Side-chain changes in a minibinder against an Arthrobacter GerMN domain-containing protein

The target, a GerMN domain-containing protein from Arthrobacter: MRIEDYLSGRGPAVPEAPAPAAQAPITVPLTVYYIGLAGEETSGGGIGCGDSVVATLTQPVTSTDQLGASITHLLANKQEFLGESGLYNALNSSALSYQGSTQDGDTVTVNLSGSVTVRGTCDGPRIEAQLEQTAATAAGVAEAVVLVNGIPIEKLVAVK

The starting minibinder, 69 residues long: QSEVERIMKEVEEAPPTAEALRKILEKISSMASEKFRREFEKMLKNNKNYEAAKHFIYNFFLNIYRAEQ

The predicted pose of the binder on its target:
């Protein structure tokens, strides 16, 4: 990935801007996260159940909102397992749509609408990791808070 | 020509390895929160995430760069 593809207002590549104003479209690969089931766990890198969160790069995507494009790409993928990679998609059965985001300091808040489908006790952490890591990486921030219809994702994925 | 601008170029040119990316983060450790550094280190536990770690740290500096404009 070329760093110039992320710069805002400085040349042919327009990076993600902090301002809410309309941005010039840029065409760049996006980073989206899926789950490495079993055997990928390391200290500090695992999400439980032997799982890990694993980044992938998309083909170049033209957008004015790279965080929004990243989340939308992730949510559009309905495959349970990604091709030959074998990565698992815990969001494969959820019907979610990106509605926008706001950043405050080192935290980005992502607003989604729709419904979350949770399958088993390990899917909660998987869903959270896929959404939170995708948003955090795209925004370059330490923390992502994900809301679905205004409700924190962790409340929706808690299995009882 | 800011220090952040120089670091962003360094990130762009860096190989996607744990050592190269840690070296960059160490140069600016006072600018990054402990939570941010912990998230970065978690990415480096899986070598499949090295390119994502590069994007993560680049986008962090990009936010600072834009705030300085």
């Amino acid at each position: 990935m070329r760093i110039e593809d992320y710069l805002s207002g400085r040349g042919p590549a327009v990076p993600e801007a902090p301002a809410p104003a309309a941005q010039a479209p840029i065409t760049v690969p996006l980073t989206v996260y899926y789950i490495g089931l079993a055997g990928e766990e390391t200290s500090g890198g695992g999400i439980g159940c032997g799982d890990s969160v694993v980044a992938t790069l998309t083909q170049p995507v033209t957008s004015t909102d790279q965080l929004g494009a990243s989340i939308t790409h992730l949510l559009a993928n309905k495959q349970e397992f990604l091709g030959e990679s074998g990565l698992y998609n815990a969001l494969n059965s959820s019907a979610l749509s990106y509605q926008g985001s706001t950043q405050d300091g080192d935290t980005v808040t992502v607003n989604l609408s729709g419904s979350v489908t949770v399958r088993g006790t390990c899917d909660g952490p998987r869903i959270e990791a896929q959404l939170e890591q995708t948003a955090a990486t795209a925004a370059g921030v330490a923390e992502a808070v994900v809301l679905v219809n205004g409700i924190p994702i962790e409340k929706l994925v808690a299995v009882k | 020509q800011s220090e952040v601008e120089r670091i962003m170029k360094e990130v762009e040119e860096a190989p996607p390895t744990a050592e190269a990316l840690r070296k960059i983060l160490e140069k600016i450790s006072s600018m990054a929160s402990e939570k941010f550094r912990r998230e970065f280190e978690k990415m480096l536990k899986n070598n499949k995430n090295y390119e994502a770690a590069k994007h993560f740290i680049y986008n962090f500096f990009l936010n600072i760069y834009r705030a300085e404009q």

Let us begin with the site, where residues are the binder's unless I call them the target's. Helix 4 laid F56, N59, F60 and N63 along target residues 136 to 141, where a helix runs into a loop. Beside them, K35 and F36 of helix 3 covered target V141 to E143. On the target's strands, H55 hydrogen-bonded to target T31, and the loop residue N49 to the backbone of target V53 and A55.

All structures here were computer models, and every effect on binding was predicted from them rather than measured. Each trial changed the best design so far, which I call the parent.

1. For R66→W, the predicted binding verdict was unfavorable. In helix 4, R66 had no steady partner, whereas the tryptophan lay against target Q23 and the binder shifted position. The new contact may have come at the expense of the wider fit, and the starting design remained the parent.

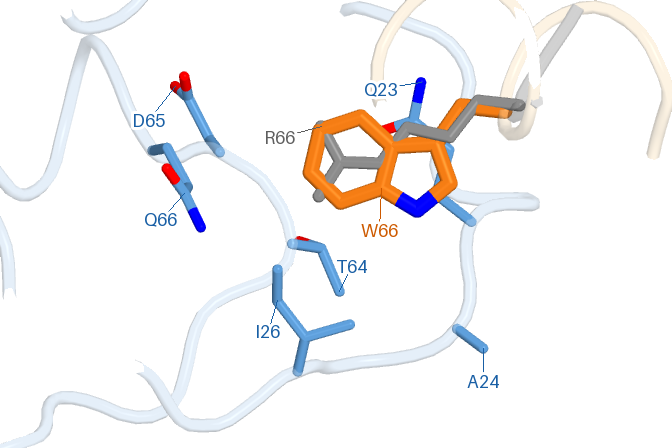
R66→W near target Q23 and I26, with the parent laid onto the new pose, the old side chain gray, the new one orange and target residues blue. Dashes in these pictures mark polar contacts in a single prediction; a bond that most other predictions lack is treated as absent in the text.

2. Following F36→L/K42→E, predicted affinity fell sharply from the parent's. In helix 3, F36 had rested on target V141 and A142, while K42 had no regular contact. The variant could not be placed reliably on the target. Losing the aromatic ring is a plausible cause, but so is the charge reversal.

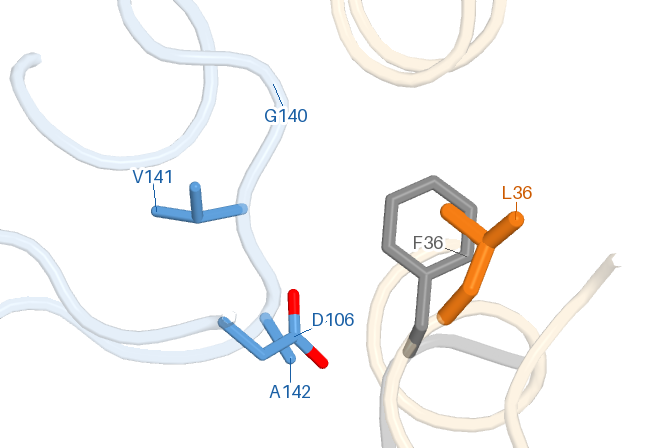
F36→L near target V141 and A142, laid onto the parent's pose.

3. The sequence containing E39→T/E51→M was predicted to bind more loosely. Position 39, in helix 3, went from grazing target Q133 and A142 to grazing only the latter, and position 51, in helix 4, stayed against target L57. F36 also lost target V141, which may have mattered, though neither change can be singled out.

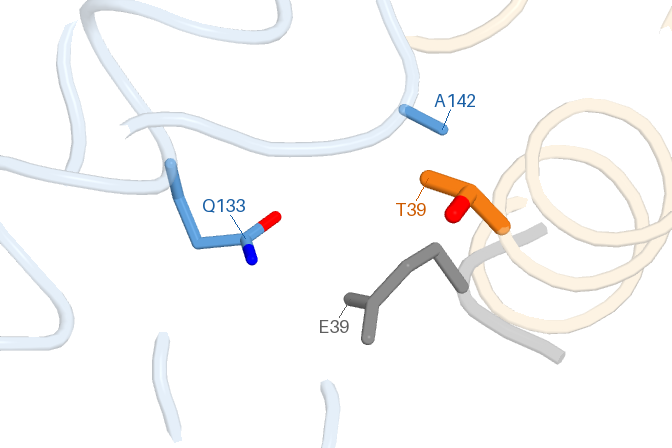
E39→T beside target Q133 and A142.

4. The A52→W variant was expected to bind far more weakly than the parent. This helix 4 alanine had sat just within reach of target T31, Y33, A55 and T137, and with tryptophan no dependable complex emerged. A space that suited a methyl group probably could not take an indole ring.

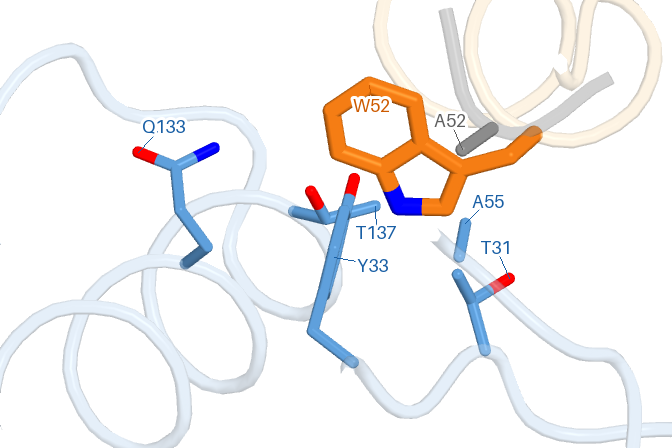
A52→W among target T31, Y33, A55 and T137, laid onto the parent's pose.

5. When E12→Y/K42→R was introduced, predicted binding declined steeply. Neither E12 in helix 1 nor K42 in helix 3 had consistently touched the target, yet the variant's placement became uncertain. The contacts do not explain this result.

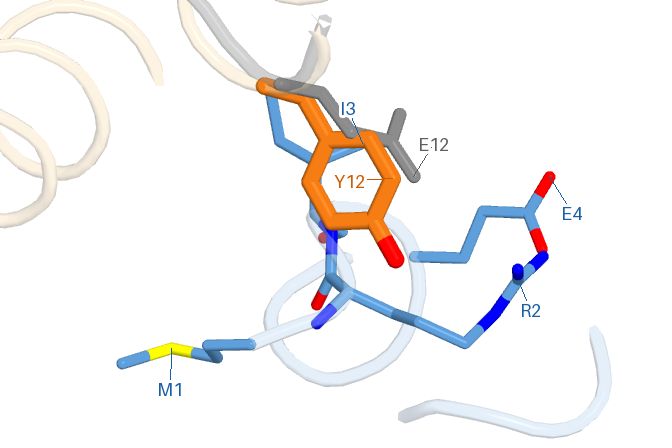
E12→Y with target M1 to E4, laid onto the parent's pose.

6. After F56→S, the modelled binder held on far more loosely than the parent. From helix 4, the ring had covered target A136, T137, G140 and V141, and without it no convincing arrangement was found. A small, polar serine presumably could not bury that largely nonpolar patch.

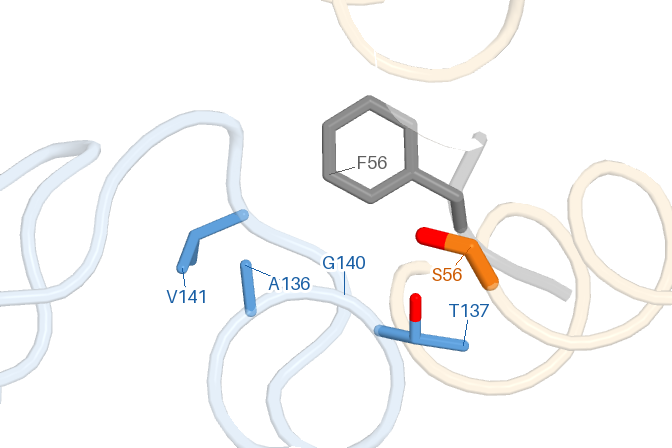
F56→S with target A136, T137, G140 and V141.

7. For L25→M, the computed verdict on binding was strongly favorable. This helix 2 position made no steady target contact with either side chain, but the binder settled differently on the site. Flexible methionine may have adjusted the packing between helices, although the contacts cannot show that. This variant became the parent.

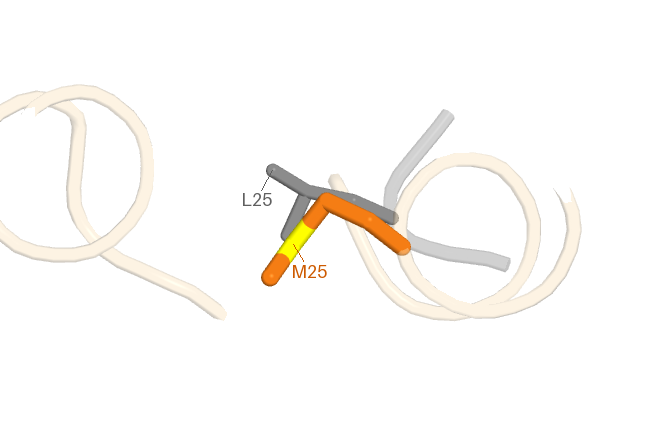
L25→M, with no target residue close enough to draw.

8. Following N63→K, predicted affinity was about maintained. The helix 4 asparagine had hydrogen-bonded to the backbone of target A139. The longer lysine kept that bond, added one to target G140's backbone and reached target Q103, but K35 and F36 lost their packing against target A142. Gains and losses perhaps cancelled, and N63 stayed.

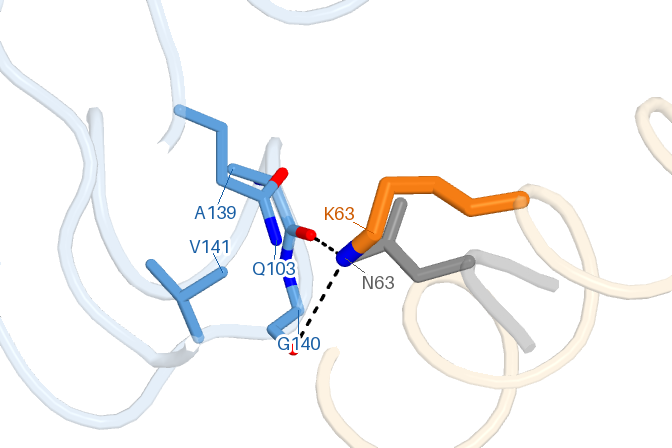
N63→K with target Q103, A139 and G140.

9. The sequence containing I7→L/N47→P bound more tightly in the prediction. Neither position 7 in helix 1 nor position 47, in the loop before helix 4, steadily engaged the target before or after. Proline may have stiffened the loop carrying K48 and N49, but the two changes were not separated. Both were carried forward.

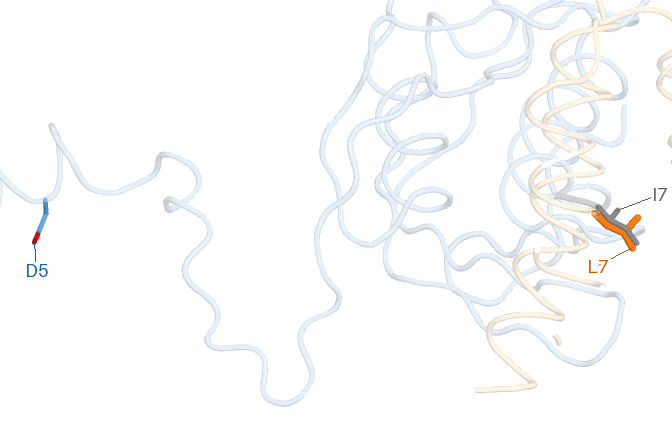
I7→L with target D5.

10. The N59→Y/F60→S variant was expected to bind much more weakly. In helix 4, N59 had hydrogen-bonded to the backbone of target T137 and A138; tyrosine only leaned on target Q66 and A138. Serine met target G140, which F60 had merely brushed in this parent. The binder moved, bringing I64 onto target Y6 while F36, H55 and F56 lost target A142, L57 and A136, respectively. That broad disturbance may explain the decline.

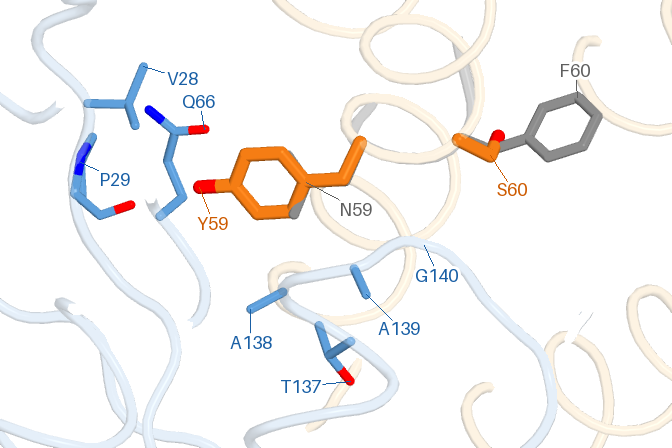
N59→Y/F60→S near target Q66, A138 and G140, with the parent laid onto the new pose.

11. When A52→R/F60→N entered the parent, computed binding dropped a long way. Both helix 4 residues had made only light contacts, and the variant had no trustworthy placement. Crowding at position 52 would fit the earlier tryptophan result, though removing the ring beside target G140 may have contributed.

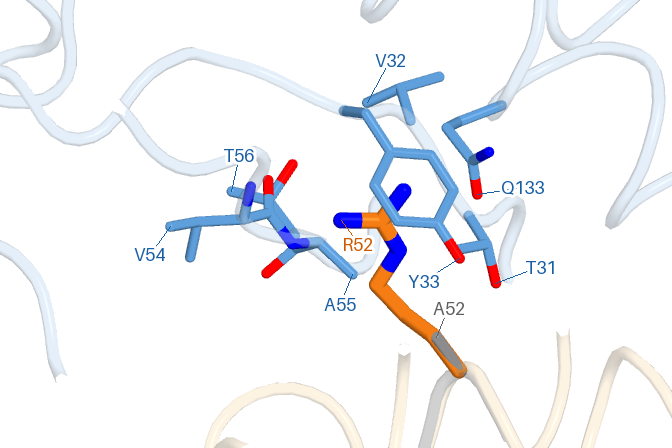
A52→R near target T31, Y33 and A55, laid onto the parent's pose.

12. After E51→R/F61→L, the binder was predicted to hold on more tightly than the parent. Arginine lay against target L57 as glutamate had, and position 61, also in helix 4, had no steady target partner either way. Its neighbor F60, however, now sat firmly against target G140, so the helix may have seated better. The pair shared the credit and passed into the new parent.

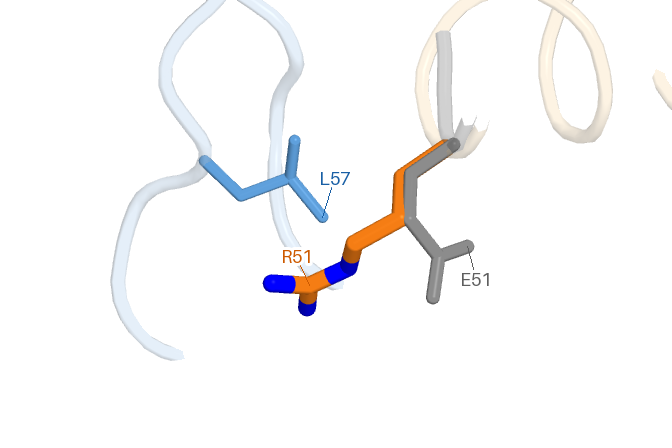
E51→R beside target L57.

13. For P47→I/F60→L, the predicted verdict was strongly unfavorable. Loop position 47 still had no regular target contact, while leucine gave up the ring's contact with target G140. The binder shifted, K48 lost a salt bridge to target E41, and N59 no longer packed against target A138. A looser loop, the missing ring or both could have been responsible.

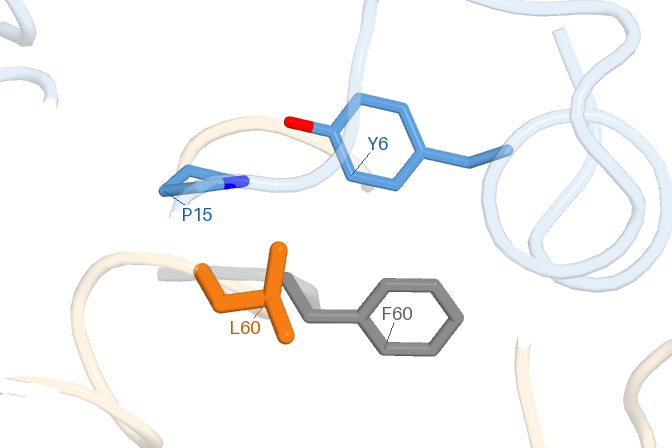
F60→L with target Y6 and P15, with the parent laid onto the new pose.

14. Following R51→E/H55→Q, computed affinity stayed near the parent's. Position 51 kept target L57. In helix 4, H55 had touched target P29 and L57 and hydrogen-bonded to target T31, whereas glutamine only skimmed target T31, Q66 and T137. Unless the changes offset each other, neither the positive charge nor the histidine was essential. The parent was kept.

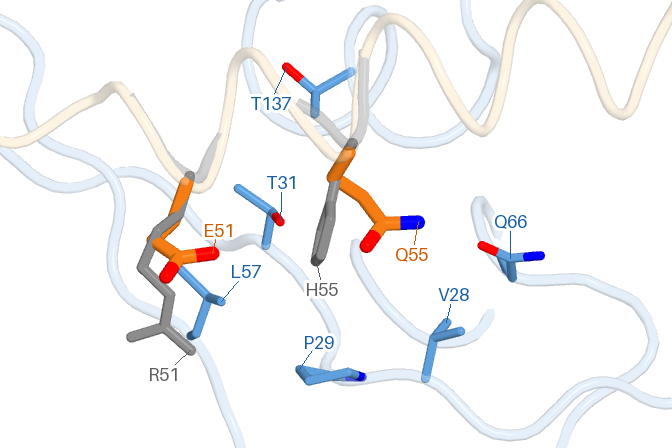
R51→E/H55→Q with target P29, T31 and L57.

15. The sequence containing N59→F bound with about the same predicted tightness. Phenylalanine traded the hydrogen bonds to target T137 and A138 for packing against target I26, Q66 and A138, while H55 lost target L57. Buried surface apparently made up for those bonds, which casts some suspicion on the serine in trial 10. The change was not adopted.

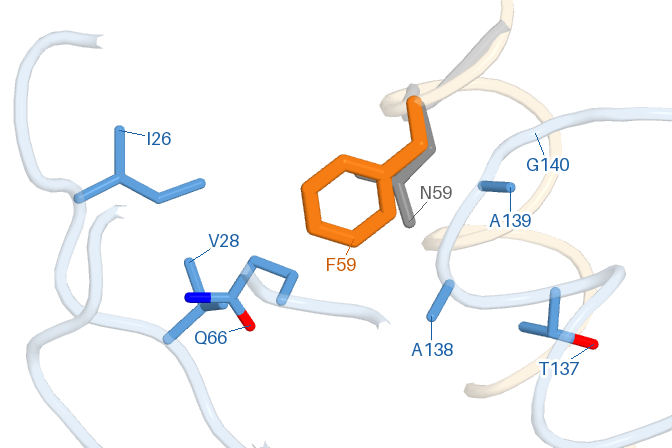
N59→F with target I26, Q66 and A138.

16. The N49→Y variant was expected to bind far more weakly. In the loop, tyrosine kept the bond to target V53's backbone and lay on target V54 and A55, but lost the bond to the latter. K48 let go of target E41 and V54, and F36 of target A142. New hydrogen bonds from N63 to target Q103 and R66 to target T64 evidently did not compensate.

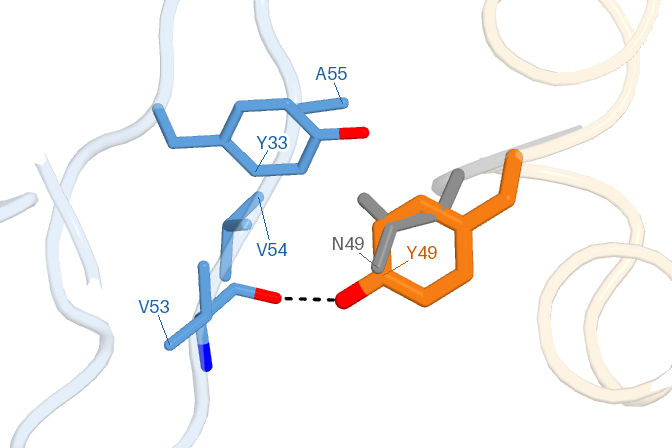
N49→Y with target V53, V54 and A55.

17. When H55→I was introduced, modelled binding held steady. Isoleucine retained target L57 but neither target P29 nor the bond to target T31. Elsewhere, hydrogen bonds appeared from K45's backbone to target S43 and from N59 to target Q66, possibly balancing the loss. Histidine again looked replaceable, though the parent stayed as it was.

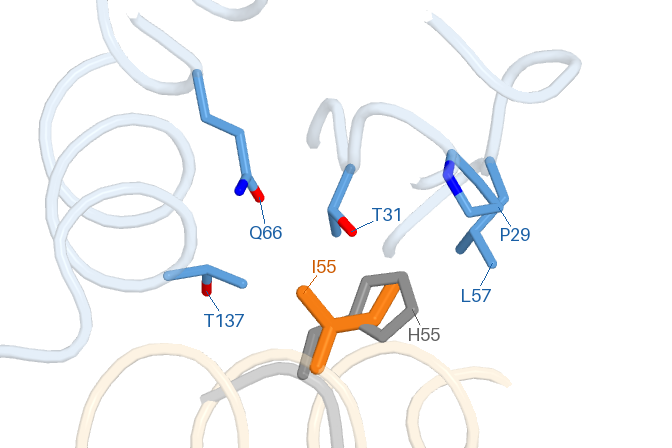
H55→I with target P29, T31 and L57.

18. After N49→L/R66→N, the predicted hold was far looser than the parent's. Leucine touched target A55, but its side chain could form neither of asparagine's bonds to the target backbone. K48 lost target V54 and H55 lost target L57, while position 66 grazed target Q23 as before. Together with trial 16, this points toward position 49, without isolating it.

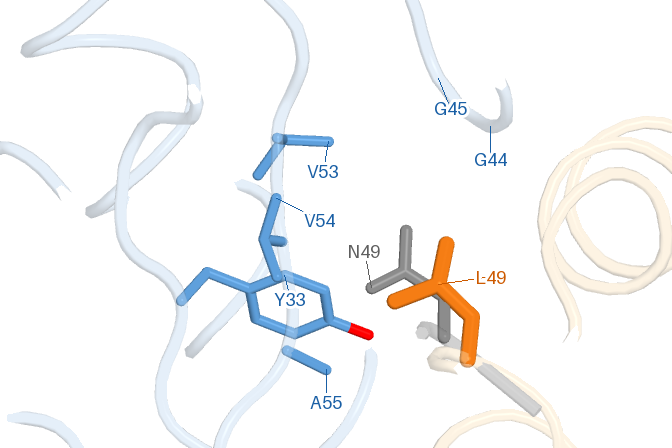
N49→L with target V53, V54 and A55.

The best design overall came from trial 12. It carried I7→L/L25→M/N47→P/E51→R/F61→L and was predicted to bind far better than the start, with a confidently modelled interface.

Its sequence: QSEVERLMKEVEEAPPTAEALRKIMEKISSMASEKFRREFEKMLKNPKNYRAAKHFIYNFLLNIYRAEQ

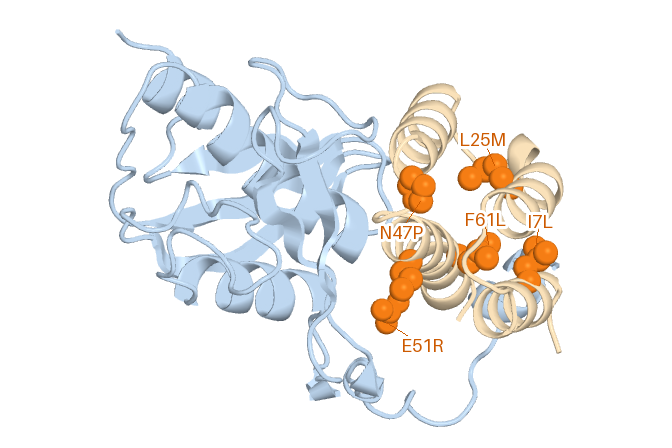
The final complex, with the target pale blue, the binder pale orange and side chains that differ from the start as orange spheres.

So what does this target want? The predictions favored a large nonpolar side chain, here phenylalanine, at position 56 over target A136, T137, G140 and V141. They favored asparagine at 49, whose compact amide bonded to the backbone of target V53 and A55, and a small residue at 52, against target Y33. They also supported keeping F36 and F60 on the target loop from G140 to A142, though these were changed only in pairs, and K48's salt bridge to target E41, though that evidence was indirect.

There was more freedom along the rest of helix 4, where isoleucine at 55, phenylalanine at 59 and lysine at 63 were each tolerated, and either charge at 51 reached target L57. Away from the interface, the predictions favored methionine at 25, and they preferred L7 with P47, and L61 with R51, as pairs. They argued against bulk at 52, a small polar residue at 56, replacing the amide at 49, and tryptophan at 66.